# Single edits to a minibinder against Rhizobium quinone reductase

## The starting design

The starting design was a 67-residue minibinder with three helices, modelled against a quinone reductase from Rhizobium.

Target sequence: MTDTISIAVICGSLRQGSFNAAIAREFSTLAPTGISFRPLDGMERIPHYNADVQSEGFPAIVLDWADIIRSSDAVVFVTPEYNYSIPGVLKNALDWLSRLSPAPFSGKPVAIQTASVGMLGGARAQYHLRQVLLYLDACVLNKPEIMIPDAAGKISAQGELTDETTRRLIAEQLAALQGLIQRVGAS

Starting binder sequence: SDALSDEIEAFLDELGDDPDFEAVYKVPKMYFKPLGNPNGQIDIFALTPQQLDIVDRIDAIVEKYYQ

Folding the sequences together gives this model.
């Protein structure tokens, strides 16, 4: 009971049938034993960041996300690339979370995955997210980088990830993230 | 053939004999598939600007048909 690692999952897409959501659903099967995954829901309900709104108090959903992130051993982002960057709704969530004290991401182990129908697998969005997470003082796993190209050819009509190479690479990253969690916890 | 295949063929005809296409995709144009190409993860930093332009233009076509 005390040895279970808890990982929060933030999926950057809202649409039904999302490739990135399909990938996130595979984590429990692909991860080492002893890891549980908690998806953070409701990103579409987070209002646009606005300092006037903040002055009246933080939205409840932002506080709920922060509590889950703080209590989690790590966070995994799974996001598409929109316009060479992360989705606006994801950036907005991060803008709100950046305003909280104690900072939810400071020192937090993080892994990033991107999936795209394109051949770069969302590489530009991934590096933009790394820059955002640098400001948030996250402990982002450097390798392996998971950029999933040709996502439409790798997700079945039933929403299952079928590509064996992609499954192995994700499993490798989740194991590496477990190692990072242990290193951060030992210091 | 479907609309995605038609647009890809039109782009490849416009591209002509471009050595940057084969350098990136590792297949001759006649064997290129818009989805399911055997190439794995492409290192964006390993591409020349000309190669990246080809990738971005093909990806823009594919993205019209998928989200």

The binder sat around target residues Val117, Gly118, Met119 and Leu120, a loop offering both nonpolar side chains and accessible backbone. Binder helix 3 lined this loop with Val55, Asp59, Val62 and Tyr66, while its Asp56 formed a salt bridge with target Arg124. In the preceding binder loop, Gln41 met target Met147, Ile42 and Ile44 lay against target Leu120, and Phe45 reached target Tyr127. Helix 2 contributed Tyr25 and Leu35, which touched target Met119 and Ala152, respectively.

All structures and binding effects described here were predicted by computation, and none was measured. Each design carried one edit to the binder and was compared with the reference, the best design up to that point.

## Helices 2 and 3 around target Met119

Asp59→Lys, in helix 3, was expected to hurt binding greatly. The aspartate had rested against target Gly118 and formed a hydrogen bond with the backbone of Met119, whereas the lysine design could not be placed reliably on the target. A carboxylate can accept a hydrogen bond from a backbone amide, and a longer, positively charged side chain probably could not fill that role. The starting design remained the reference.

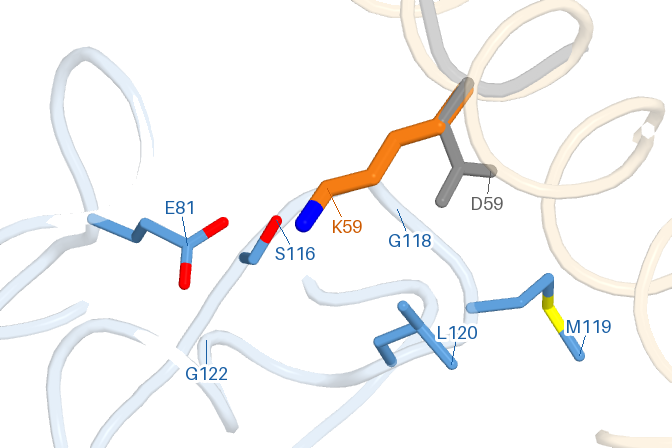
Asp59→Lys laid onto the earlier pose, with the old side chain in gray, the new one in orange and target residues, including Gly118, Met119 and Leu120, in blue. Here and below, any dashes link polar atoms that lie close in one sampled model; some don't hold up in repeat predictions, and the text doesn't count them.

Pro28→Tyr, in helix 2, made the modelled interaction stronger. The proline had made no consistent contact, but the tyrosine reached target Met119 and Asp150. The binder settled into a different position, in which its Tyr25 hydrogen-bonded to target Asp150 and its Phe32 met target Met119. Some contacts were given up, including the bond from the binder's Gly36 backbone to target Asp150. The aromatic ring plausibly filled unused space, and removing a proline may also have suited the helix. This design became the reference.

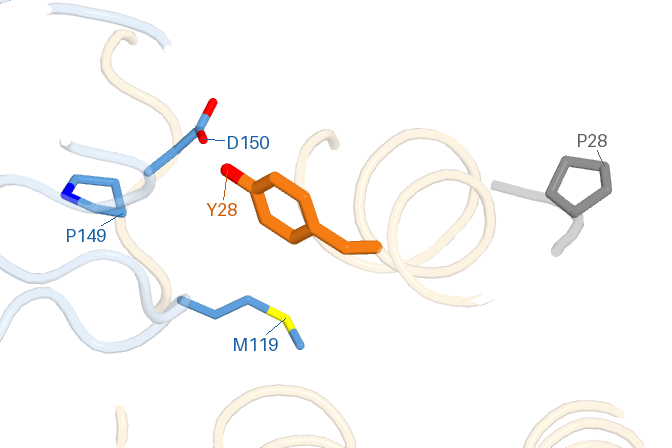
Pro28→Tyr beside target Met119, Pro149 and Asp150, with the old binder laid onto the new pose.

With Pro34→Lys, further along helix 2, the modelled interaction got weaker. Neither residue engaged the target steadily. Binder Val27, Tyr31 and Phe32 picked up contacts, but hydrogen bonds from binder Tyr25 to target Asp150 and from binder Asn39 to the target's Met147 backbone disappeared. This proline may have helped to position its neighbours, and it stayed in the reference.

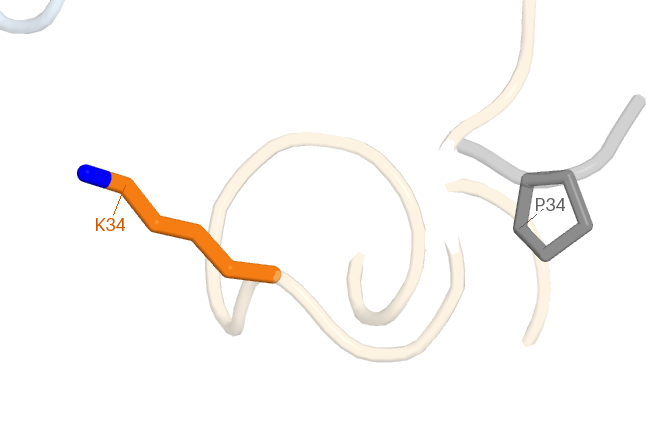
Pro34→Lys, with the old binder laid onto the new pose and no target residue near enough to draw.

## The binder's connecting loop and outlying positions

Asn39→Tyr, in the loop between helices 2 and 3, weakened the modelled interaction sharply. The asparagine had hydrogen-bonded to the backbone of target Met147, touched target Pro149 and Leu169, and bonded through its own backbone to target Lys154. The tyrosine only rested against target Pro144 and Leu169. Binder Gln41 changed partners, and binder Tyr25 lost its hold on target Asp150. The ring appeared to disturb a loop better served by a small polar residue, and the edit was dropped.

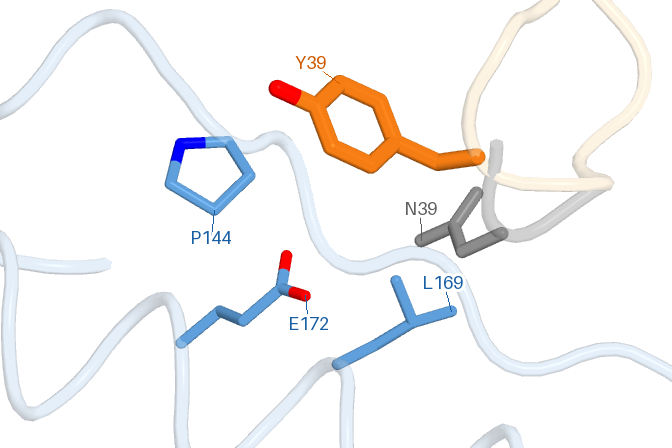
Asn39→Tyr near target Pro144, Leu169 and Glu172, with the old binder laid onto the new pose.

Ile42→Glu, in the same loop, was expected to hurt substantially. The isoleucine had nestled against target Met119 and Leu120 and shared a main-chain hydrogen bond with Met119. The glutamate kept no stable contact, and the binder moved, bringing its Asp56 to target Tyr84 and taking its Phe32 off target Met119. Burying a charge against nonpolar side chains is costly, which likely explained the retreat. The reference kept Ile42.

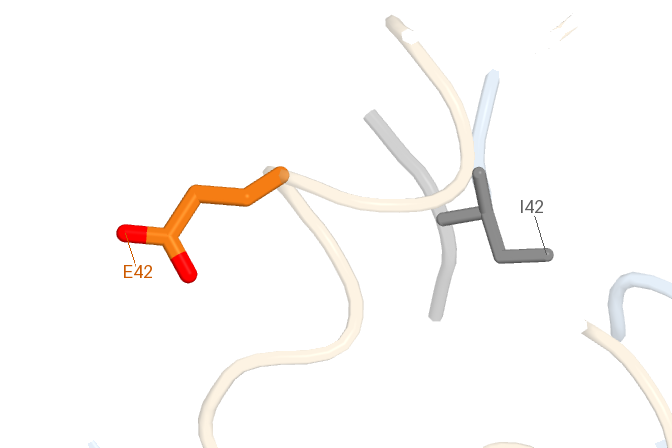
Ile42→Glu, with the old binder laid onto the new pose and no target residue within drawing range.

Ala3→Pro left the modelled interaction essentially unchanged. The position lay at the beginning of helix 1, where neither residue made lasting contact with the target. Proline is often tolerated in the first turn of a helix, which may explain the indifference. The edit was not carried forward.

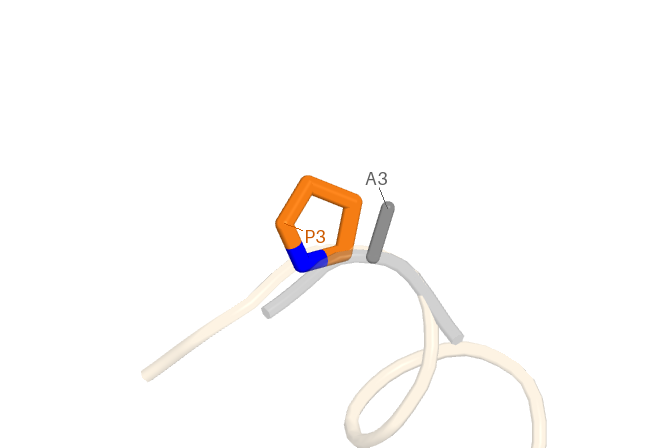
Ala3→Pro, with no target residue close enough to be shown.

Asp43→Asn, in the connecting loop, made the modelled interaction much stronger. Neither side chain had a steady target partner, so the effect seemed indirect. Binder Tyr28 gained hydrogen bonds to the backbone of target Val117 and Gly118 and came to rest against Gly118. Meanwhile, binder Asn39 released its bonds to target Met147 and Lys154, and binder Gln41 its bond to target Leu120. Removing a charge while preserving size may have let the loop and helix 2 seat differently, although the contacts did not establish how. This design, carrying Tyr28 and Asn43, became the reference.

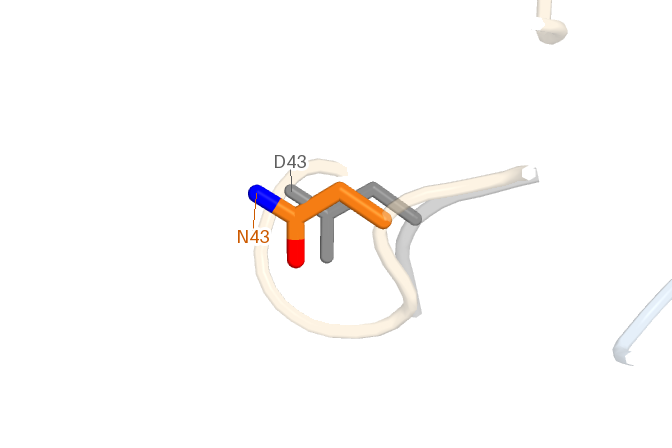
Asp43→Asn, with no target residue near enough to appear.

## Helix 2 and the loop facing target Met119, Leu120 and Leu169

Phe32→Leu, in helix 2, was expected to hurt considerably. The phenylalanine had spanned target Met119 and Pro149, whereas the leucine reached only Pro149. Binder Tyr25 also parted from target Asp150, and binder Tyr28 lost its bond to the backbone of target Val117. Nonpolar character alone seemed insufficient without the breadth of the ring, and the reference was retained.

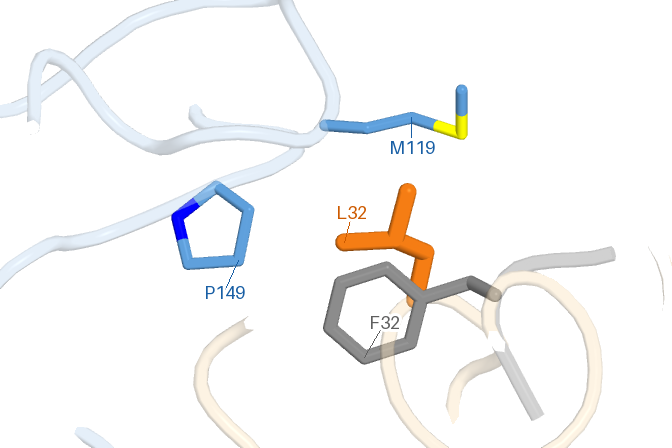
Phe32→Leu beside target Met119 and Pro149.

With Phe32→Gln, the modelled interaction became much weaker. The glutamine held neither target Met119 nor Pro149, and the same contacts of binder Tyr25 and Tyr28 were lost. Together, the leucine and glutamine designs suggested that a large aromatic group here both covered the target and helped to seat helix 2. Phe32 stayed.

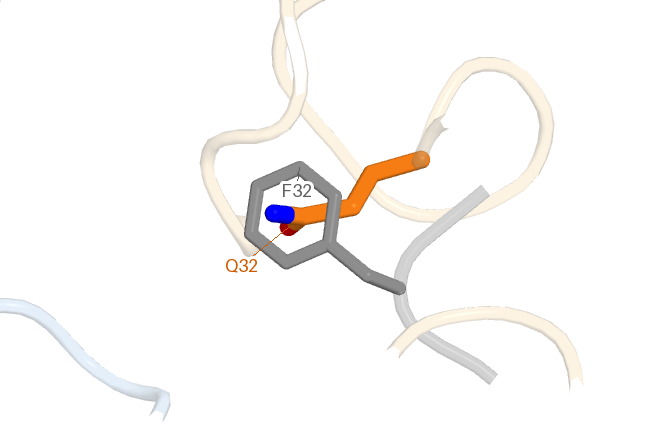
Phe32→Gln, with the old binder laid onto the new pose and no target residue close enough to draw.

Ile44→Trp, in the connecting loop, was expected to hurt severely. The isoleucine had fitted against target Leu120 and Arg124, but no dependable arrangement of the complex emerged with tryptophan. The indole may have been too bulky for the site, though there were no reliable new contacts to confirm this. The edit was set aside.

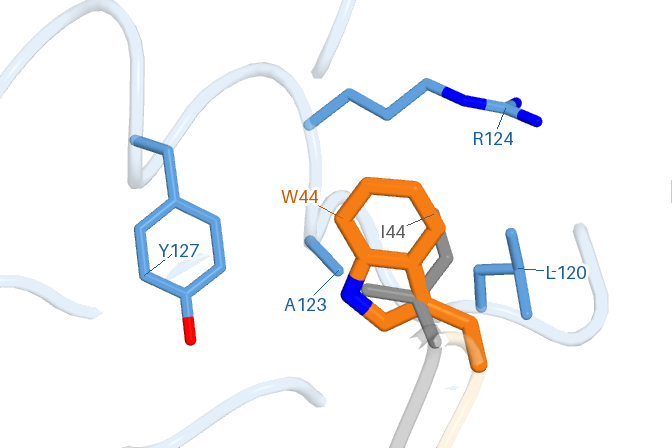
Ile44→Trp among target Leu120, Ala123, Arg124 and Tyr127.

Asn39→Gln, in the same loop, gave a far weaker modelled interaction. In the current reference the asparagine leaned on target Leu169, which the glutamine only grazed. Binder Ile44 gained contact with target Tyr127, but the bonds from binder Tyr25 and Tyr28 to target Asp150 and Val117, respectively, were lost. Glutamine keeps the amide and adds a methylene, so this result and the earlier tyrosine design both pointed to a preference for a short side chain. The reference kept Asn39.

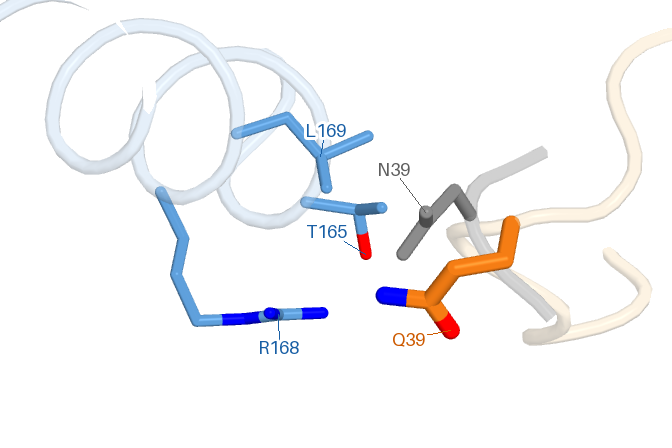
Asn39→Gln near target Thr165, Arg168 and Leu169.

## The helical faces along target Val117 to Arg124

Asp59→Ser, in helix 3, weakened the modelled interaction greatly. The serine preserved a hydrogen bond to the backbone of target Met119 but lacked the aspartate's close fit against Gly118 and Met119. Binder Tyr25 and Tyr28 again lost their bonds to target Asp150 and Val117. Taken with the lysine design, this implied that the site favored aspartate's size and charge beyond the hydrogen bond alone. Asp59 was retained.

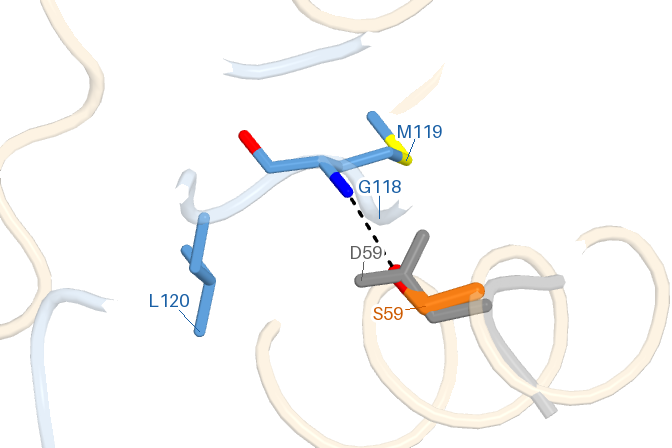
Asp59→Ser beside target Gly118, Met119 and Leu120.

Tyr66→Trp, at the end of helix 3, was expected neither to help nor to hurt appreciably. Both rings lay against target Val117 and Ala152, suggesting that this edge of the interface accepted either aromatic shape. The reference continued with tyrosine.

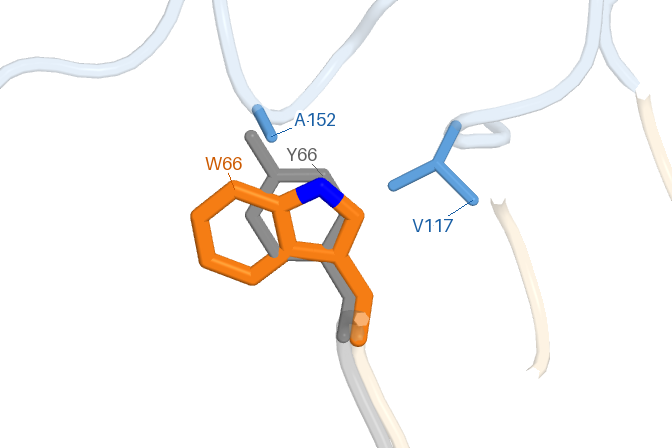
Tyr66→Trp beside target Val117 and Ala152.

After Tyr31→His, in helix 2, the modelled interaction was much weaker. The tyrosine had touched target Met119, while the smaller, more polar histidine found no regular partner. Binder Tyr28 lost its hold on target Val117 and Gly118, and binder Asn39 recovered its earlier bonds to target Met147 and Lys154. Less coverage of Met119 may have let the binder slip toward its previous arrangement. The edit was not kept.

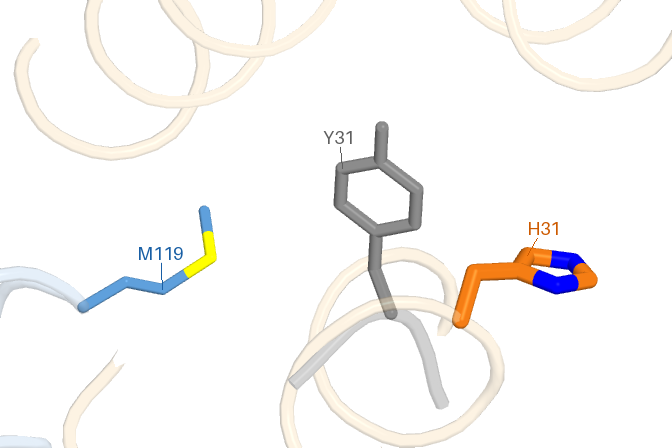
Tyr31→His near target Met119.

Leu52→Phe, in helix 3, was expected to hurt a great deal. Both residues made only glancing contact with target Leu120 and Arg124, so the local contacts did not explain the result. Elsewhere, binder Tyr28 lost its bonds to target Val117 and Gly118, while binder Asn39 and Gln41 regained bonds seen before Asp43→Asn. The larger ring may have altered how the binder was seated. The reference was unchanged.

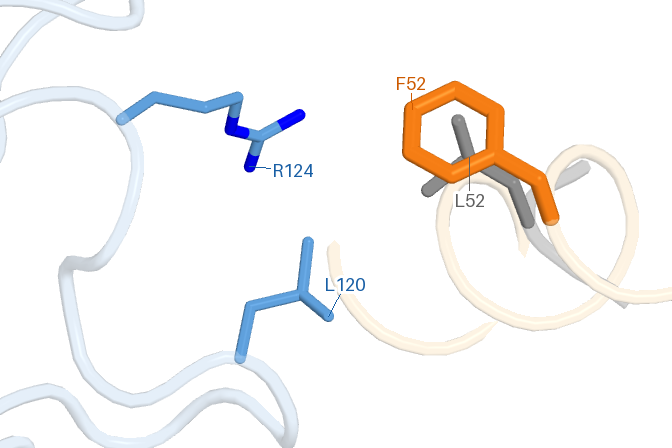
Leu52→Phe near target Leu120 and Arg124.

## The whole interface

The best design overall carried Pro28→Tyr and Asp43→Asn. Its modelled interaction was much stronger than that of the starting design, and its interface was predicted with confidence.

Final binder sequence: SDALSDEIEAFLDELGDDPDFEAVYKVYKMYFKPLGNPNGQINIFALTPQQLDIVDRIDAIVEKYYQ

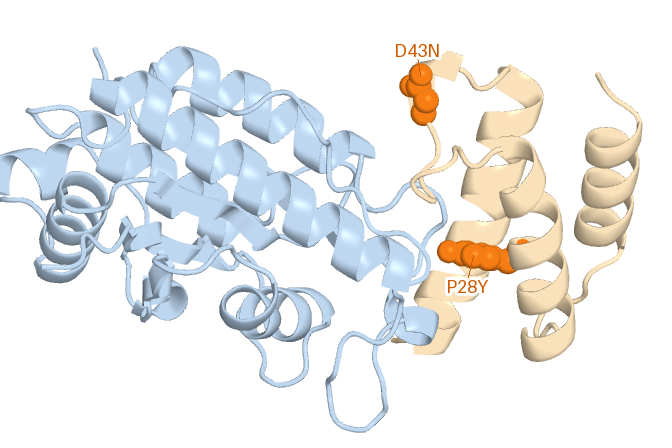
The final complex, with the target in pale blue, the binder in pale orange and the side chains from Pro28→Tyr and Asp43→Asn as orange spheres.

The predictions favored a binder that enclosed target Met119 and Leu120 with nonpolar surface while hydrogen-bonding to the nearby backbone. On helix 2, this meant aromatic residues. Binder Tyr28 bonded to the backbone of target Val117, Gly118, Met119 and Asp150, binder Tyr31 and Phe32 covered Met119, and binder Tyr25 engaged Asp150. On helix 3, the predictions favored aspartate at position 59, against the target backbone. Binder Val55, Ile58 and Val62 and the Asp56 salt bridge to target Arg124 accompanied it, although these were never edited, and position 66 accepted tyrosine or tryptophan. In the binder's connecting loop, the favored residues were isoleucine at 42 and 44 and a short, neutral asparagine at 39 and 43.

The predictions argued against a negative charge at binder positions 42 and 43, lysine or serine at 59, and lysine in place of Pro34. They also disfavored added bulk at 39, 44 and 52, and smaller or more polar side chains at 31 and 32. Many of the designs predicted to be weaker lost hydrogen bonds made by binder Tyr25 or Tyr28, even when the edit lay elsewhere. The favored binder was one whose helices and loop held those tyrosines against the target while keeping Met119 covered.